# Antibody substitutions against a Veillonella HTH hxlR-type protein

The target is an HTH hxlR-type domain-containing protein from Veillonella: MSTETKSVKHKKEKPTPCPSTICPVSVTLEIISGKWKGIILYHLFSGNKRFSELKALIEGVTHRSLTLQLRELEEDGIITRTVFPVIPPHVEYALSPLGRTMEPIINAMYDWGVAYSKLDIKETQNSVSN

The starting antibody Fv, numbered sequentially along each chain, is: VH: EVKLLESGPGLVQPSQTLSLTCTVSGFSLTEHEVSWVRQPPGKGLEWIAAIYDDGDKDYNSALKSRLSINRDTSKSQVFLKMNSLQTEDTAIYFCTREEFQEEFDYWGPGTMVTVSS VL: DIQMTQSPPSLSASLGDKVTITCQASQDIKIDLAWYQQKPGKAPRQLIRYAMLLELGTPSRFSGSGSGRDFSFSISNVASEDIASYYCLQYRGLYTFGAGTKLEIK

Folding the sequences together gives this model.
């Protein structure tokens, strides 16, 4: 019920410094960069989707933008396409095993976004500037 | 019913500018991409330009310096201009809509363009 | 740019034969390859997308296979209506067609 506070003594661990050339945080940010990639992944956690289903779920995305961002996710190994040679034949997008491991990241982004959206920071700033 | 129809001058002289129009019906240019593909007599197909649902554009790399693609979404028209025509630009010019995710490919009947003195 | 090498440039077949056409991409295009049929004086018609998925109305004697860089298109039980030129198209990058294969019936 309540969050358990660890009574066992823990040594506070310092964050590992980023490498001088490429920070691992930057690697993750590049994978999910773009306006729609995080939202695409969010919707794929509930199951495979056809292109048209993703387009309908993501308000404001154009056919071109969705095509390009799905292609980039595929190049990065985060999603795969499954071809179903059935009647009618179709293609579905799915998370790869690697892409599935991003679920905690995307869920954390979602939760933080919900909490941030409940703050009045932007409305207060807009009211003051008017 | 989806339809595409090309129109153009037929015969043009070298060094002039080609202007082609693709008039579409049965779909919105803001929801689908349109491409131009040409075919010289007795030769294969060559893609030359596309305009996408959001107005973004792509051009064949070898022809890019001479090409311009535009559209008027309210008139359901796509325009292709090609500068500095040469006799090698003689071809049938097709406009086509590709929707390879879920639907059939659609082509116009093509319009012949002859570049000759 | 992605180049498509299509072979052979022409084929002669007897009715009922199986014929095979190949396309090789200069780089990995995954499954983003289509096959087109063009009869003389007509606009091309898409037969296959995603390398192997038959379009609605494509007879089952047509087939496609491959992924990555190497792709095949086959017609089993060739019929007189199959006299046409056939083209592969890659749509992973800027669209490029193969040079085409002309099929004749001997």
């Amino acid at each position: 019920m309540s969050t358990e506070t660890k009574s066992v003594k823990h040594k506070k661990e310092k964050p590992t410094p980023c490498p001088s050339t490429i920070c691992p945080v930057s690697v993750t940010l590049e994978i999910i960069s773009g306006k729609w990639k995080g939202i695409i992944l969010y919707h794929l956690f509930s199951g495979n989707k056809r292109f048209s289903e993703l387009k309908a779920l993501i308000e404001g995305v154009t056919h071109r933008s969705l095509t390009l961002q799905l292609r980039e996710l595929e190049e990065d190994g985060i999603i795969t396409r499954t071809v179903f040679p059935v009647i009618p034949p179709h293609v579905e997008y799915a998370l790869s095993p690697l892409g599935r491991t991003m679920e905690p990241i995307i869920n954390a982004m979602y939760d933080w976004g919900v909490a941030y959206s409940k703050l009045d920071i932007k409305e207060t700033q807009n009211s003051v500037s008017n | 019913e989806v339809k595409l129809l090309e129109s153009g001058p037929g015969l043009v002289q070298p060094s002039q500018t080609l202007s082609l129009t693709c008039t579409v019906s049965g779909f919105s240019l803001t929801e689908h991409e349109v491409s131009w593909v040409r075919q010289p007599p007795g030769k294969g197909l060559e893609w030359i330009a596309a305009i996408y649902d959001d107005g973004d554009k792509d051009y064949n790399s070898a022809l890019k310096s001479r090409l311009s693609i535009n559209r008027d979404t309210s008139k359901s028209q796509v325009f292709l201009k090609m500068n500095s025509l040469q006799t090698e630009d003689t071809a049938i010019y097709f406009c086509t809509r590709e929707e390879f995710q879920e639907e059939f490919d659609y082509w116009g009947p093509g319009t012949m363009v002859t570049v000759s003195s | 740019d992605i180049q498509m090498t299509q072979s052979p440039p022409s084929l002669s077949a007897s009715l009922g034969d199986k014929v095979t056409i190949t396309c090789q991409a200069s780089q990995d295009i995954k499954i983003d390859l289509a096959w087109y049929q063009q009869k003389p004086g007509k606009a091309p018609r898409q037969l296959i997308r995603y390398a192997m998925l038959l379009e609605l109305g494509t007879p089952s004697r047509f087939s496609g296979s491959g992924s990555g860089r190497d792709f095949s298109f086959s017609i089993s039980n060739v019929a007189s209506e199959d006299i046409a030129s056939y083209y592969c198209l890659q749509y992973r990058g800027l669209y490029t067609f193969g040079a085409g294969t002309k099929l004749e019936i001997k």

All structures and outcomes here are computed predictions, and none has been confirmed by experiment.

## CDR-H2, CDR-H3 and CDR-L2

Q: What happens when the starting design receives VH D54G in CDR-H2 and VL M52I in CDR-L2?

A: The mutant ranks higher and becomes the best design so far. VH D54 rests against target T62 and R64, whereas glycine only grazes T62. Nearby, VH D53 gains contact with T62, and VH D56 loses its salt bridge to R64. VL I52 sits against target V83, as the methionine does. Glycine may let the loop settle, or branched isoleucine may suit the valine, but the two effects cannot be separated.

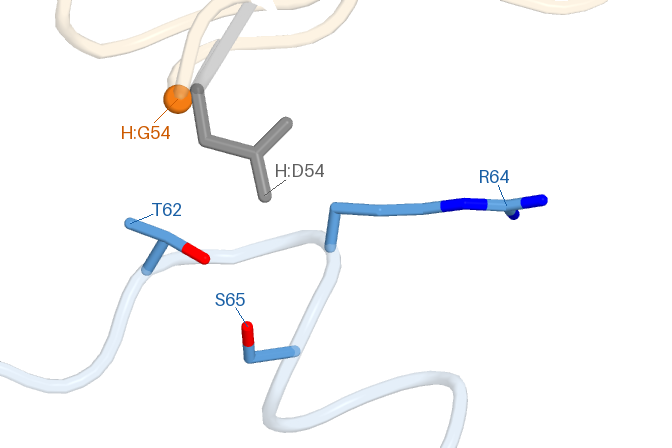
VH D54G is shown near target T62, R64 and S65, with the old side chain in gray, the new residue in orange and target residues in blue. The close-ups each come from a single predicted structure, whose polar contacts are dashed; a bond that most other predictions lack is treated as absent in the text.

Q: With both substitutions carried forward, what does VH Q101F do in CDR-H3?

A: Predicted affinity falls. Glutamine and phenylalanine both lie against target F51 and H63, so the contacts do not explain the drop. The site may prefer a flexible, polar side chain, despite its aromatic neighbours.

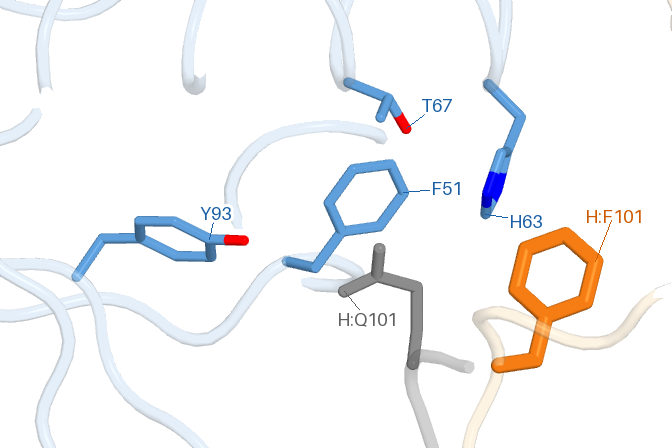
VH Q101F is shown with target F51, H63, T67 and Y93.

Q: How does the best design so far respond to VH Y52E in CDR-H2?

A: It ranks far lower, and no reliable binding pose emerges. VH Y52 both hydrogen bonds to target R64 and packs against it. Glutamate could in principle pair with arginine, but it lacks a broad ring and adds charge to an already acidic loop. The tyrosine's shape probably matters more here than another negative charge.

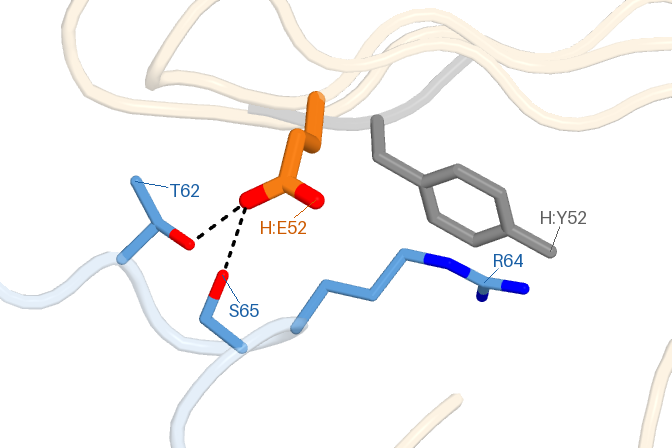
VH Y52E is shown with target T62, R64 and S65.

## The light-chain loops and their heavy-chain neighbours

Q: What about tryptophan at two sites, VH Q101W in CDR-H3 and VL R92W in CDR-L3?

A: The modelled interaction gets much weaker. VL R92 forms salt bridges with target E74 and E75. Tryptophan still touches both and keeps the backbone hydrogen bond to target R71, but cannot pair with their charges. VH W101 stays on target F51 while trading H63 for S52. Hydrogen bonds from VH Y52 and D53 to target R64 also vanish. The lost salt bridges are a plausible cause, though either substitution could contribute.

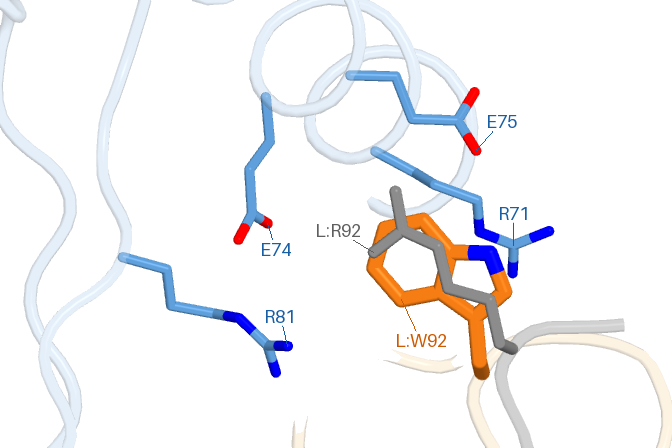
VL R92W is shown with target R71, E74, E75 and R81.

Q: What is the effect of VL L53W, a larger side chain in CDR-L2?

A: The predicted effect is strongly negative. Leucine lies against target V83, P85 and P89, and tryptophan keeps these contacts and adds F84. However, VL I31 shifts from target R81 to V83, and VH Y52 loses its hydrogen bond to target R64. The large ring seems to nudge the antibody out of position, costing more than the added contact is worth.

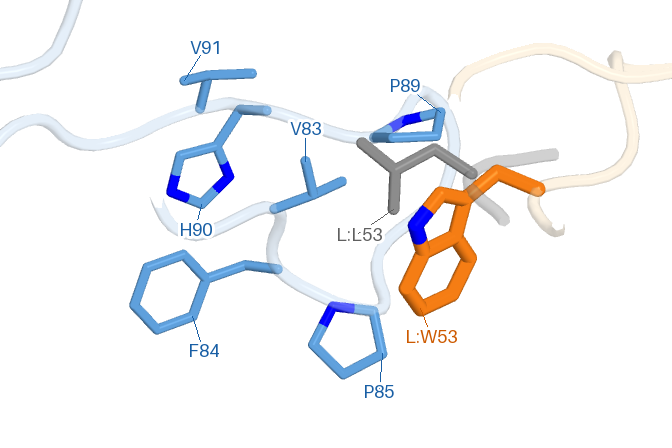
VL L53W is shown with target V83, F84, P85, P89, H90 and V91.

Q: Back in CDR-H2, how does VH D56I fare?

A: This mutant ranks worse. In the best design so far, VH D56 only brushes target R64, and isoleucine makes no lasting contact with the target. Even without a salt bridge, the aspartate may help by placing a negative charge near that arginine.

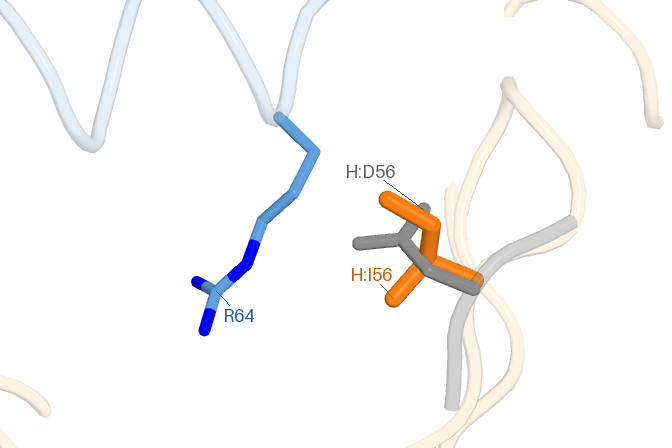
VH D56I is shown with target R64.

Q: What follows from combining VH Q101L in CDR-H3 with VL I52S in CDR-L2?

A: Predicted affinity falls. VH L101 touches target T67 instead of F51 and H63, and the small, polar VL S52 gives up the hydrophobic contact with target V83. VL I31 moves from target R81 to V83, while VH D56 and VL R49 gain contact with target R64 and P89, respectively. Both substituted positions lose their former partners, so the cost cannot be assigned to just one.

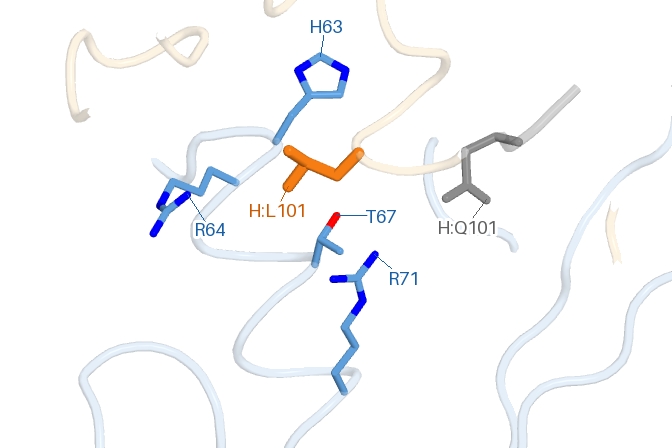
VH Q101L is shown with target H63, R64, T67 and R71, with the old binder laid onto the new pose.

Q: How does VL D32Y in CDR-L1 change the ranking?

A: The mutant ranks far worse and has no dependable pose. VL D32 forms a salt bridge with target R81, although it also sits close to the like-charged target E74. Tyrosine would remove that repulsion, but it gives up the salt bridge and needs more room. A small acidic residue appears to suit this spot.

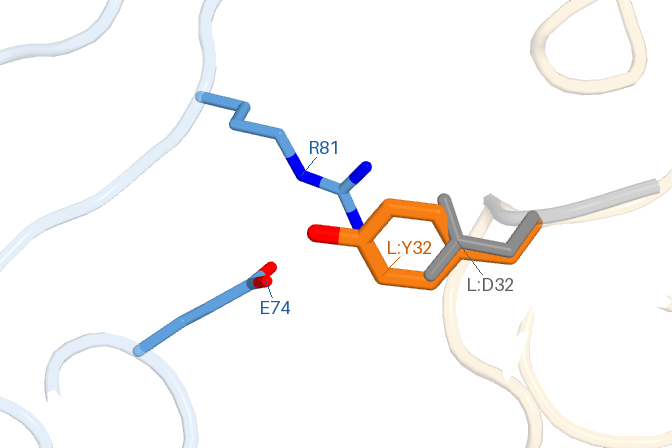
VL D32Y is shown with target E74 and R81, with the mutant laid onto the earlier design's pose.

Q: What happens when VL L53G removes a side chain from CDR-L2?

A: The modelled interaction gets stronger, and this mutant is now the best design so far. Leucine's contacts with target V83, P85 and P89 shrink to a glancing touch on P89. In exchange, VL Y50 gains packing against V83 and P89, and the framework residue VL R49 reaches P89. Together with the tryptophan result, this suggests that bulk at VL position 53 keeps its neighbours from settling onto the target.

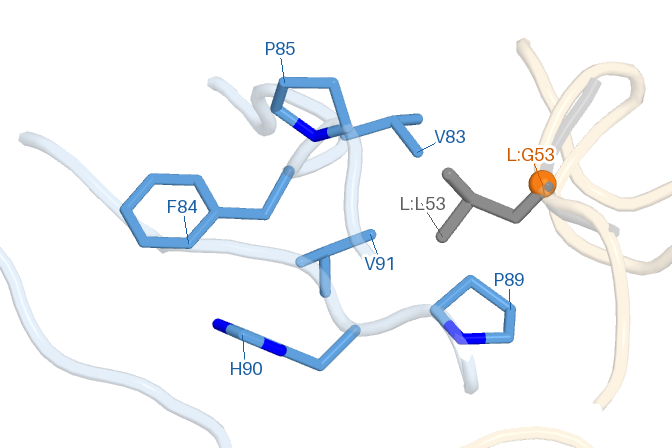
VL L53G is shown with target V83, F84, P85, P89, H90 and V91.

## In and around CDR-H3

Q: With VL G53 retained, what do VH Q101M in CDR-H3 and VL R92N in CDR-L3 do?

A: The pair ranks lower. Methionine stays on target F51 and swaps H63 for Y93, while VH E102 loses a hydrogen bond to target S52. VL N92 keeps only the backbone hydrogen bond to target R71. It escapes the arginine's repulsion from target R71 and R81, but forfeits the salt bridges to E74 and E75. VL K30 picks up a salt bridge to E75, apparently too little to compensate. Either substitution may be responsible.

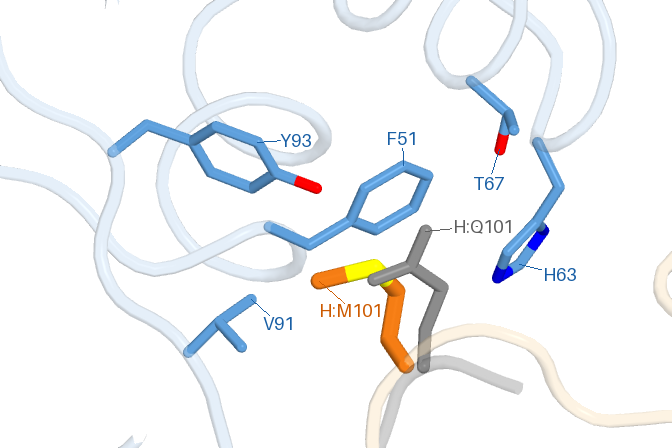
VH Q101M is shown with target F51, H63, T67, V91 and Y93.

Q: And if VH Q101E in CDR-H3 is paired with VL E55Q in CDR-L2?

A: The ranking is essentially unchanged, and neither substitution is kept. VH E101 stays against target F51 and hydrogen bonds to Y93, while VH E99 takes over the contact with target H63. VL position 55 skims target I87, P88 and P89 with either residue, and VL R49 loses its contact with P89. Glutamate preserves glutamine's size and polarity, which may be why it seems tolerated, though opposing effects could be cancelling.

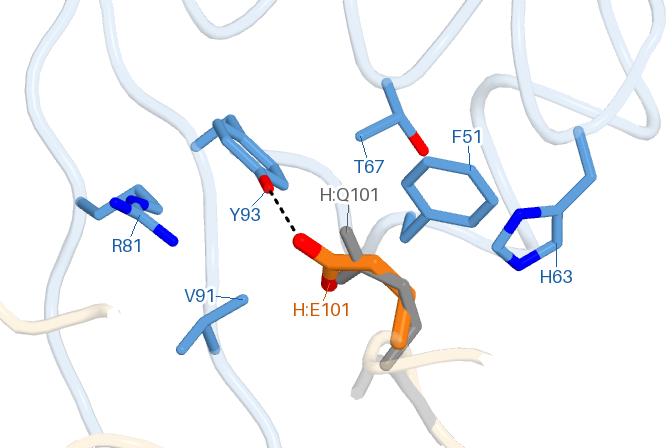
VH Q101E is shown with target F51, H63, T67, R81, V91 and Y93.

Q: What comes of VH E98L and VH F104E, at opposite ends of CDR-H3?

A: Predicted affinity rises, making this mutant the best design so far. Neither position touches the target consistently, before or after, so contacts offer no explanation. The pair may alter how the loop is supported, and the share of each substitution is unknown.

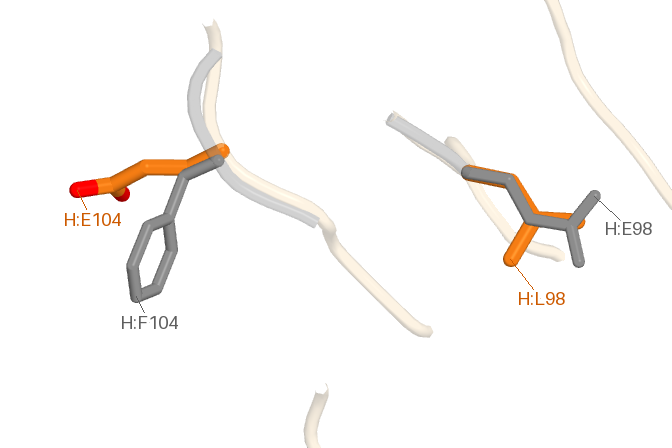
VH E98L and VH F104E are shown, with no target residue close enough to be drawn.

## CDR-H2, CDR-L1 and CDR-L2

Q: Building on that design, what is the result of VH D53L in CDR-H2 with VL G53N in CDR-L2?

A: The mutant ranks far lower, with no trustworthy pose. VH D53 packs against target T62 and H63 and hydrogen bonds to the backbone of H63 and R64, which a leucine side chain cannot do. Asparagine also restores a side chain where VL G53 just skirts target P89. Lost hydrogen bonds, renewed crowding or both could be the cause.

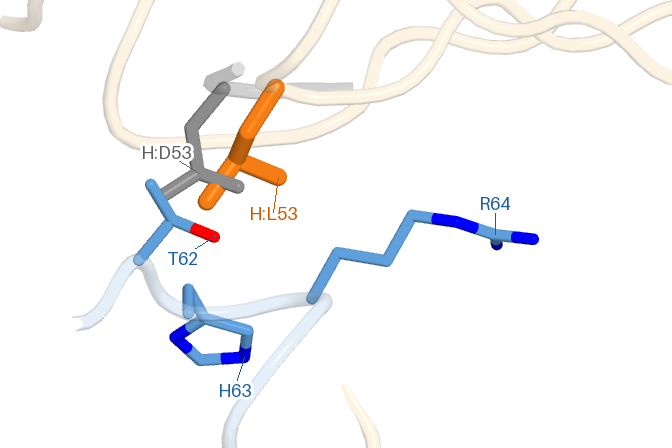
VH D53L is shown with target T62, H63 and R64.

Q: How do VL K30R in CDR-L1 and VL Y50V in CDR-L2 compare with the best design so far?

A: The predicted effect is about neutral, and the pair is not carried forward. Lysine and arginine at VL position 30 both make only slight contact with target E74, E75 and R81. VL V50 keeps the tyrosine's contacts with target V83, P89 and V91 but misses H90, and VL R92 loses some packing on target E75. A smaller hydrophobic residue may be enough for this patch.

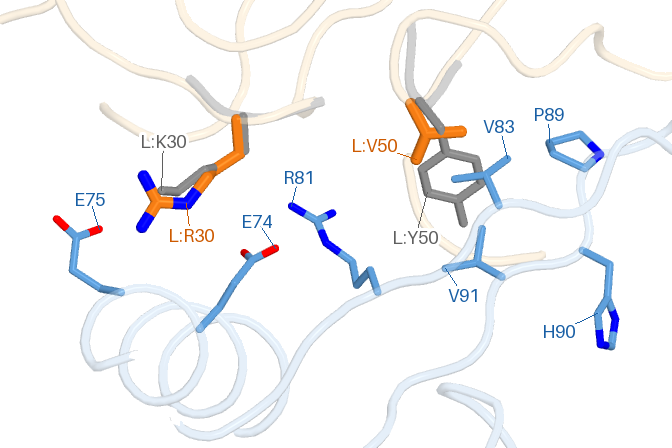
VL Y50V and VL K30R are shown with target E74, E75, R81, V83, P89, H90 and V91.

## The interface as a whole

The best design overall carries VH D54G, E98L and F104E with VL M52I and L53G. It ranks far higher than the start, and its interface is predicted with confidence.

Its sequence is: VH: EVKLLESGPGLVQPSQTLSLTCTVSGFSLTEHEVSWVRQPPGKGLEWIAAIYDGGDKDYNSALKSRLSINRDTSKSQVFLKMNSLQTEDTAIYFCTRLEFQEEEDYWGPGTMVTVSS VL: DIQMTQSPPSLSASLGDKVTITCQASQDIKIDLAWYQQKPGKAPRQLIRYAIGLELGTPSRFSGSGSGRDFSFSISNVASEDIASYYCLQYRGLYTFGAGTKLEIK

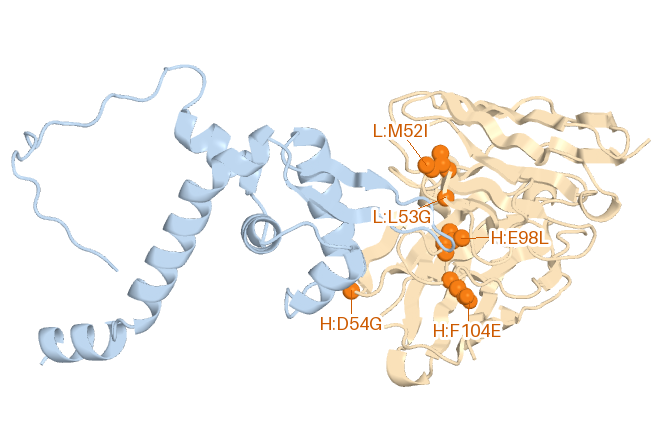
The whole final complex is shown with the target in pale blue, the binder in pale orange and the side chains that differ from the start as orange spheres.

Around target T62, H63 and R64, the predictions favor an aromatic hydrogen bonder at VH Y52 and an aspartate that meets the target backbone at VH D53. VH D58 forms a salt bridge with R64, and the nearby VH D56 is better left acidic. Beside target F51, they favor a polar residue such as glutamine at VH position 101. Its neighbour VH E102, never substituted, pairs with target R50 and hydrogen bonds to F51 and S52.

On the light-chain side, they favor complementary charges, with VL D32 facing target R81 and VL R92 facing target E74 and E75. The patch formed by target V83, P89 and V91 appears to suit hydrophobic residues at VL positions 50 and 52, with glycine at 53 leaving room. VH G54, L98 and E104 are worth retaining, although none is tested alone.

The predictions argue against bulk at VL position 53, hydrophobic replacements for VH Q101, and giving up the ring of VH Y52 or the charges of VH D53, VL D32 and VL R92. The evidence for VH D53 and VL R92 comes only from paired substitutions and is less certain.